Side-chain substitutions in a minibinder against NimA

The binder covers a largely polar surface of NimA, a bacterial nitroimidazole reductase. Helices rich in charged side chains form much of the site, joined by short stretches of strand and a loop bearing proline and threonine. The 89-residue minibinder meets them with its β-strands and loops. All structures and outcomes here are computed by structure prediction, and none is measured in an assay.

Target sequence: MRRKDREMNKEFGLEVIDKSRYGIVSMIDEDNEPYGIPLSIVRDEENLYFHSAMDGRKVKALEKNPNVSVAFIGEVKVPENYTKEELDEIVKDESKAVLLISSVFTTQYESAVVKGKVKLVEDEEEKIKAMRLICEKYTPTKMSYFNMAIKAGLKRTNVYKIEIEEIKAKRKKYDRHGEEMKWGRME

Starting binder sequence: MRIDFPPVTPDVRLFTAFIQIPEAGGYRRVPAYVSLEDNGDGTWTVYIIARYVKEEELPEFRRLMAEKLKEHYPEAKIVNINLEKEASQ

In silico complex, binder last:
């Protein structure tokens, strides 16, 4: 079912990317089969960057078909809209029991799905910038070692860029009164 | 300026904070990457990469971030906050 009332704007989607610990990159492999893997991905403006070994299934897939979909997940939380006392009253009234499905046995979530094409980054200065951005997001405590790591390893890694062509963001969230926050409503 | 942390528990050591910065006609919101490093002696060092916070905004940002860290990590003895717009070369 399509839930337009859960759609969020582009800015929200970009924030989901920034807060996510990884993106699930979906691609078509060289045998024309779906292939999805989690990757450490950083955003800079309208570009996503990740790095990879220079060979393997992912590399071969992207050489053949650069089209990808990338899913990012933000906050996930089970709603706590009702006290035990309130739940005990709800279960006594069959006409209200549907609330258990919609408001209790559910999850709040945030997601962003990006459509784009993967390009191998050829320019050394852009490769170094991308690697710095990745390390800043994922290993900020280790940045004093960055220059040595780049010197030792840059020529042995692929850096990929995805220019964001489309981003679709969604949220399912309940306010403090147990009402679903729809149509981009913010508190 | 307002700083928003995600829901963090005491064992979360790497996260993205968002900074809402007033400007003409509204706000701009930018990410900052935050990491806590255990020094091994009961103290902690915090590393913050705040690429999109302007130089003139850093003093207020540093003060508010220190307050926010105390609020969310009251059991951590933070002895150093290493704040950079981008990691050292």
């Amino acid at each position: 079912m399509r839930r337009k009332d859960r759609e969020m704007n582009k800015e929200f989607g970009l924030e989901v990317i920034d807060k996510s610990r990884y993106g699930i990159v979906s691609m078509i492999d060289e045998d024309n089969e779906p292939y999805g893997i989690p990757l450490s991905i950083v955003r800079d403006e309208e570009n996503l960057y990740f790095h990879s070994a220079m060979d393997g299934r992912k590399v071969k897939a992207l050489e053949k078909n650069p089209n990808v979909s990338v899913a990012f997940i933000g906050e996930v939380k089970v709603p706590e809209n009702y006290t035990k006392e309130e739940l005990d009253e709800i279960v006594k009234d069959e006409s209200k029991a549907v609330l258990l499905i919609s408001s209790v046995f559910t999850t709040q979530y945030e997601s962003a799905v990006v459509k784009g094409k993967v390009k191998l980054v050829e320019d050394e200065e852009e490769k170094i910038k991308a690697m710095r951005l990745i390390c800043e997001k994922y290993t900020p405590t280790k940045m004093s070692y960055f220059n040595m790591a780049i010197k030792a390893g840059l020529k042995r890694t692929n850096v990929y860029k995805i220019e964001i062509e489309e981003i679709k963001a969604k949220r399912k969230k309940y306010d403090r009164h147990g009402e679903e926050m729809k149509w981009g409503r913010m508190e | 300026m307002r700083i928003d942390f995600p829901p963090v528990t005491p064992d979360v050591r790497l996260f993205t904070a968002f900074i809402q910065i007033p400007e003409a006609g509204g706000y701009r919101r930018v990410p900052a990457y935050v990491s806590l490093e255990d020094n091994g002696d009961g103290t902690w060092t915090v590393y913050i990469i705040a690429r999109y916070v302007k130089e003139e905004e850093l003093p207020e940002f540093r003060r508010l971030m220190a307050e926010k860290l105390k609020e969310h990590y009251p059991e951590a003895k933070i002895v150093n906050i290493n704040l950079e717009k981008e990691a050292s070369q």

Each step is compared with the working design, the best variant so far. Residues belong to the binder unless assigned to the target.

1. The substitution I to H at position 49 scores below the starting design. In strand 4, I49 rests against target E136. The histidine variant cannot be placed reliably on the target, so its contacts are unknown, though a polar ring may be a poor substitute for aliphatic packing.

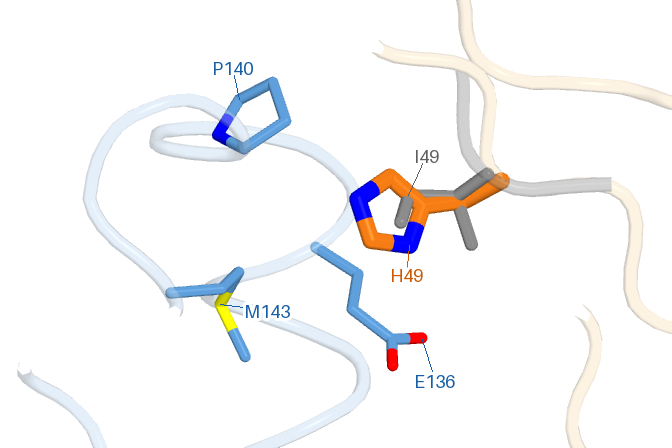
I to H at position 49 near target E136, P140 and M143, with the old side chain gray, the new one orange and target residues blue. In every panel, a dashed line is a polar contact in that particular model; the text counts only contacts that most of the models share.

2. L to P at position 14, S to A at position 35 and A to E at position 87 together leave the modelled interaction about unchanged and are not kept. In strand 2, P14 retains leucine's contact with target P140 but loses target Y138. In strand 3, A35 only grazes target P140, where serine packed. The loop residue E87 gives up alanine's contacts with target E136 and M143. New packing between I49 and target P140 may offset these losses.

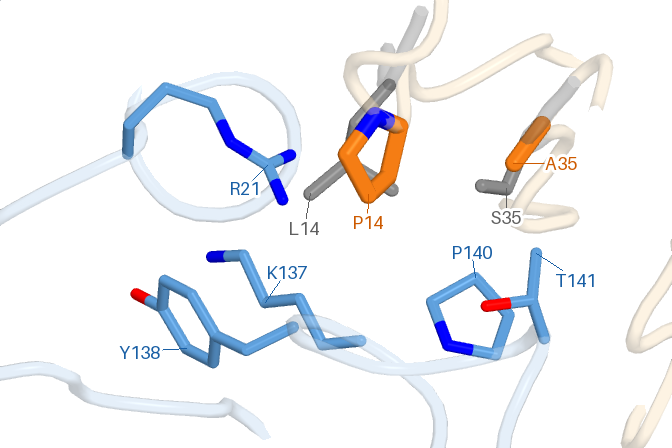
L to P at position 14 and S to A at position 35, near target Y138, P140 and T141.

3. With T to K at position 16 and S to L at position 35, the predicted effect is strongly negative. T16, in strand 2, hydrogen-bonds to target R21 and the backbone of target D18. No dependable binding arrangement emerges for the variant. Lysine may be repelled by target K19 and R21, and leucine may crowd target P140, but the effects cannot be separated.

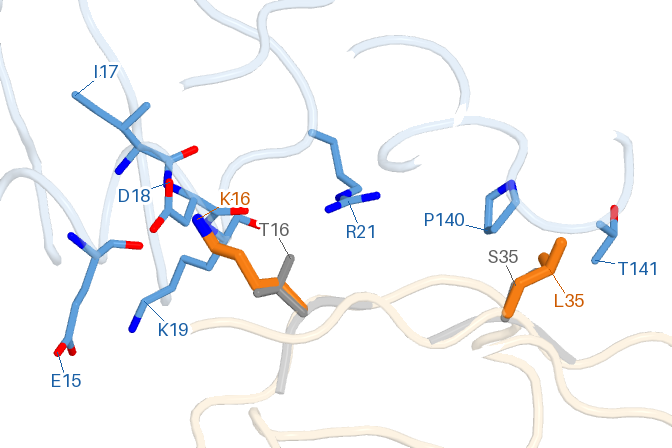
T to K at position 16 and S to L at position 35, overlaid on the earlier pose near target D18, K19, R21 and P140.

4. L to K at position 14 makes the modelled interaction weaker. Leucine lies against target Y138 and P140, a hydrophobic patch on this polar surface. Lysine plausibly suits those rings less well, although the variant's placement is too uncertain to show it.

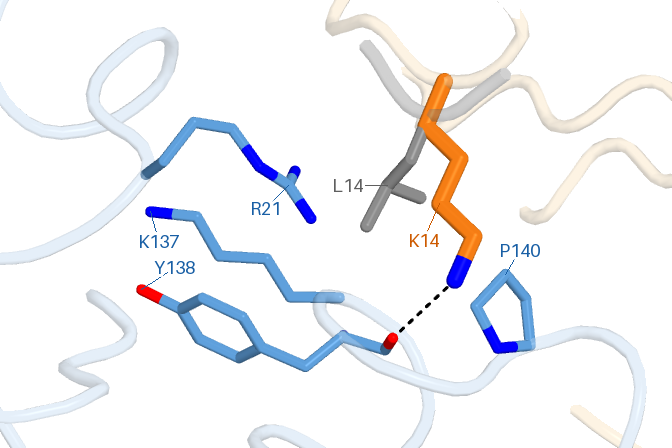
L to K at position 14, near target R21, Y138 and P140.

5. F to Q at position 18, Y to Q at position 47 and S to Y at position 88 jointly score below the working design. F18, in strand 2, covers target E15, D18 and K19; Y47, in strand 4, meets target T141; and S88, near the chain's end, brushes target R132 and M143. The new contacts cannot be assigned with confidence. Losing two aromatic packing surfaces is a likely cause, but no substitution is isolated.

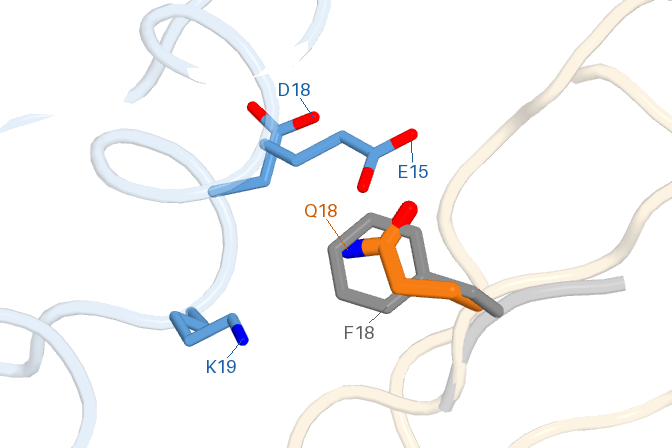
F to Q at position 18, near target E15, D18 and K19.

6. For E to L at position 86, the predicted effect is neutral, and the starting design stays. The loop glutamate only skims target E136, and leucine finds no lasting partner. Elsewhere, I49 gains packing against target P140, while Y52 loses its hydrogen bond to target D44 and A87 parts from target E136. Removing this negative charge brings no net benefit by itself.

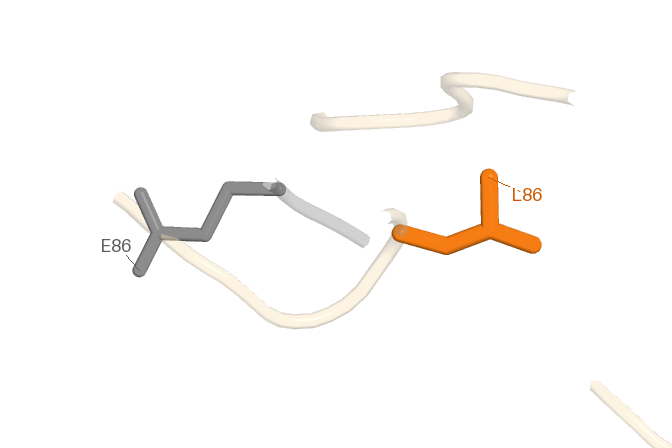
E to L at position 86, with the old binder overlaid on the new pose and no target residue close enough to draw.

7. S to G at position 35 makes the modelled interaction much stronger, and the variant becomes the working design. Serine packs against target P140, whereas glycine makes only glancing contact with target P140 and T141. Removing the side chain may let strand 3 settle more comfortably against this target loop, though the contacts alone do not explain so large a gain.

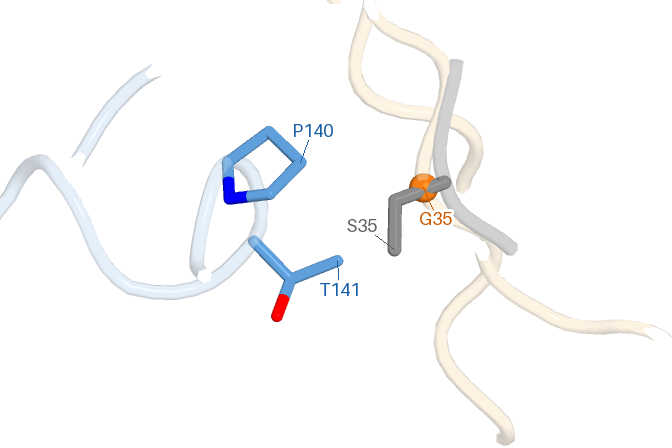
S to G at position 35, near target P140 and T141.

8. V to T at position 12 with E to S at position 86 scores above the working design, and both are carried forward. Loop position 12 has no persistent target contact before or after. S86 hydrogen-bonds to target E136, replacing a marginal contact between two acids. Since leucine here gave no gain, the new bond is a reasonable explanation, but T12 may also contribute.

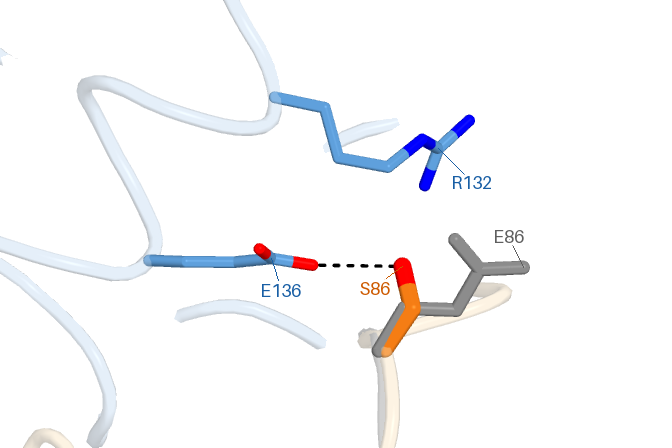
E to S at position 86, near target R132 and E136.

9. L to R at position 14, L to P at position 36 and E to Q at position 37 score level with the working design and are set aside. R14 preserves packing against target Y138 and P140 but brings a like charge near target R21, which loses its hydrogen bond with T16. In strand 3, P36 drops a faint contact with target T141, while Q37 still touches that residue but lacks glutamate's salt bridge to target K142. The tolerance of arginine suggests that charge alone does not explain step 4.

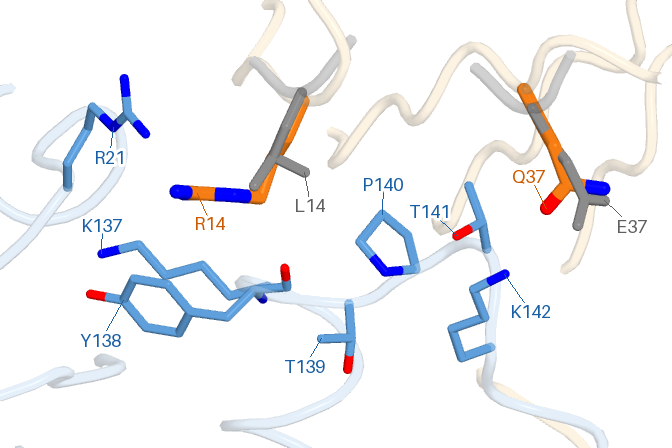
L to R at position 14 and E to Q at position 37, near target R21, Y138, P140, T141 and K142.

10. For P to D at position 7, A to S at position 32 and F to I at position 61, the predicted effect is positive, and all three enter the working design. The loop proline packs against target E75; D7 forms a backbone hydrogen bond to it, despite their like charges. Unlike proline, aspartate has a backbone NH to donate. Positions 32, in strand 3, and 61, in helix 1, make no lasting target contact. Meanwhile, R51 switches its salt bridge from target E136 to target D44 and bonds to the backbone of target R43, I49 gains target P140, and A87 loses some contacts. Either the new backbone bond or this rearrangement could underlie the gain.

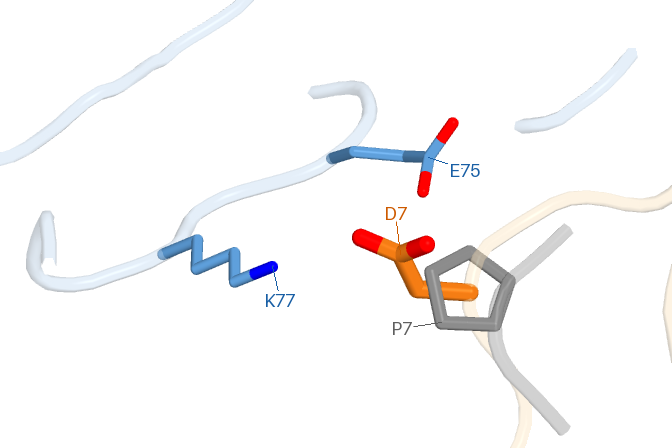
P to D at position 7, near target E75 and K77.

11. With L to V at position 14 and T to I at position 16, the modelled interaction gets weaker. Leucine spans target R21, Y138 and P140, but the shorter valine reaches only the proline. I16 still touches target K19 but loses the hydrogen bonds to target D18 and R21, and D7 loses its backbone bond. Because reduced packing at position 14 was tolerated in step 2, the missing threonine hydroxyl is the likelier cause.

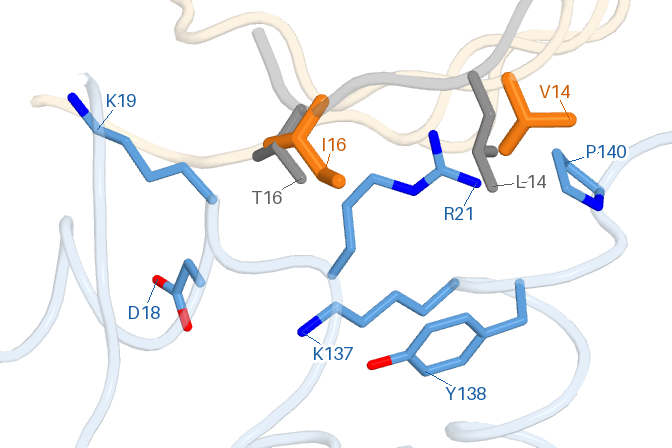
L to V at position 14 and T to I at position 16, near target D18, K19, R21, Y138 and P140.

12. D to T at position 7 has no appreciable predicted effect, so aspartate remains. Threonine keeps the backbone bond to target E75, adds a side-chain hydrogen bond and removes the like-charge pairing. That these apparent advantages change so little suggests that the backbone matters more here than the side chain.

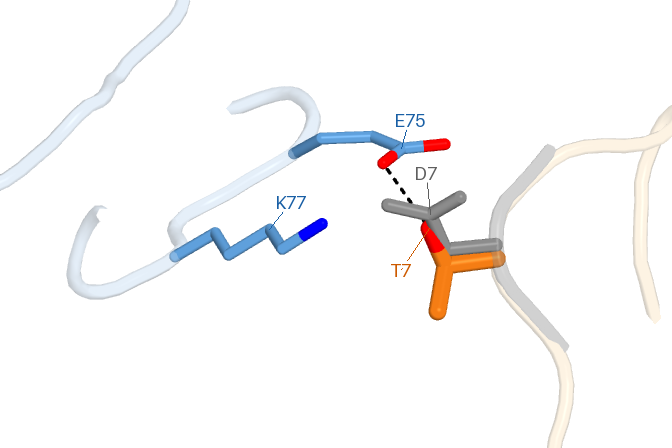
D to T at position 7, near target E75 and K77.

13. F to N at position 18 with P to H at position 31 scores below the working design. Phenylalanine's broad contact with target E15, D18 and K19 shrinks to a light touch on the lysine. In strand 3, H31 keeps proline's packing against target D18 and adds a hydrogen bond, while D7 loses its backbone bond and R51 leaves target L133. As in step 5, loss of the aromatic ring is a plausible cause.

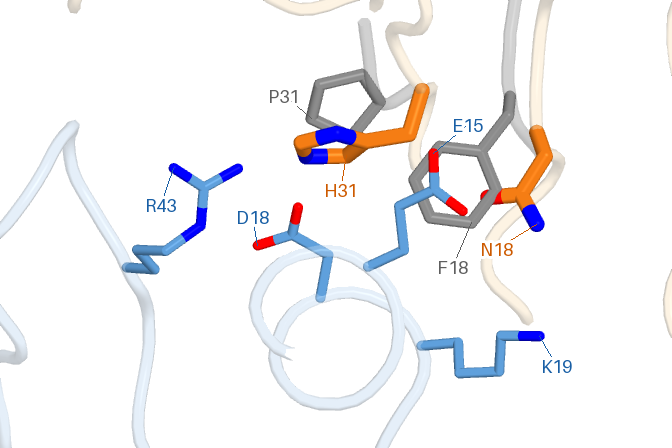
F to N at position 18 and P to H at position 31, near target E15, D18, K19 and R43.

14. T to E at position 16 and I to K at position 49 make the modelled interaction much weaker. E16 forms a salt bridge with target R21 but abandons target D18. K49 stays against target E136 and exchanges target P140 for M143. D7 also loses its backbone bond, and Y33 its packing against target E136. The new charge pair apparently cannot make up for the disturbed fit, though either substitution could be responsible.

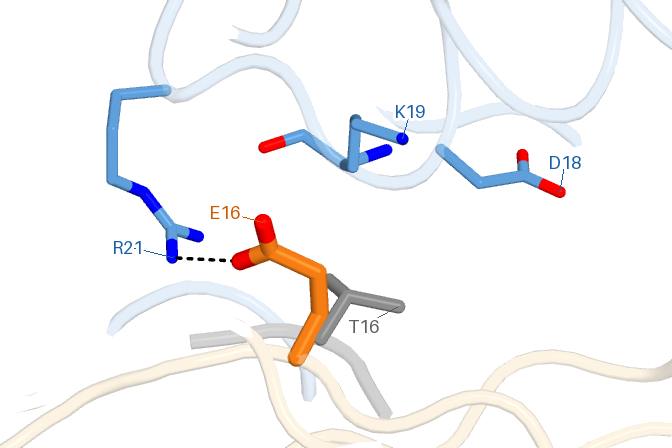
T to E at position 16, near target D18, K19 and R21.

15. I to V at position 81 scores about the same as the working design and is not adopted. Neither side chain at this strand 5 position engages the target consistently, which fits the indifference to one less carbon.

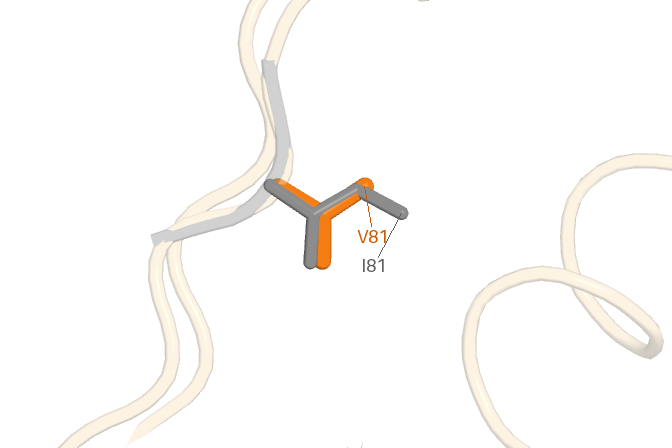
I to V at position 81, with no target residue close enough to draw.

The best design overall is that of step 10, carrying D7, T12, S32, G35, I61 and S86. It scores far above the start, and its interface is predicted with confidence.

Final binder sequence: MRIDFPDVTPDTRLFTAFIQIPEAGGYRRVPSYVGLEDNGDGTWTVYIIARYVKEEELPEIRRLMAEKLKEHYPEAKIVNINLEKSASQ

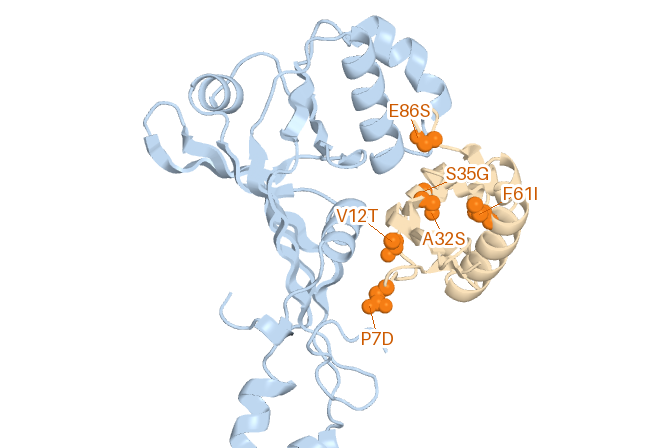
The final complex, with the target pale blue, the binder pale orange and side chains that differ from the start as orange spheres.

The predictions favor a sheet that combines packing with well-placed hydrogen bonds. Strand 2 supplies threonine at position 16 for target D18 and R21, an aromatic ring at 18 across the target helix, and leucine at 14 against target Y138 and P140, although position 14 tolerates some alternatives. Glycine at 35, facing target P140, gives the clearest single gain. Aliphatic I49, together with Y33 and Y47, covers the target stretch from E136 to T141, while R29, E37 and R51 pair with target E15, K142 and D44, respectively. In the loops, the favored designs offer a backbone donor at 7 for target E75 and a small hydroxyl side chain at 86 for target E136, though both arrived with other substitutions. The predictions argue against lysine at 14 and histidine at 49 and, from combined substitutions only, against replacing T16, exchanging F18 for an amide or adding bulk at 35.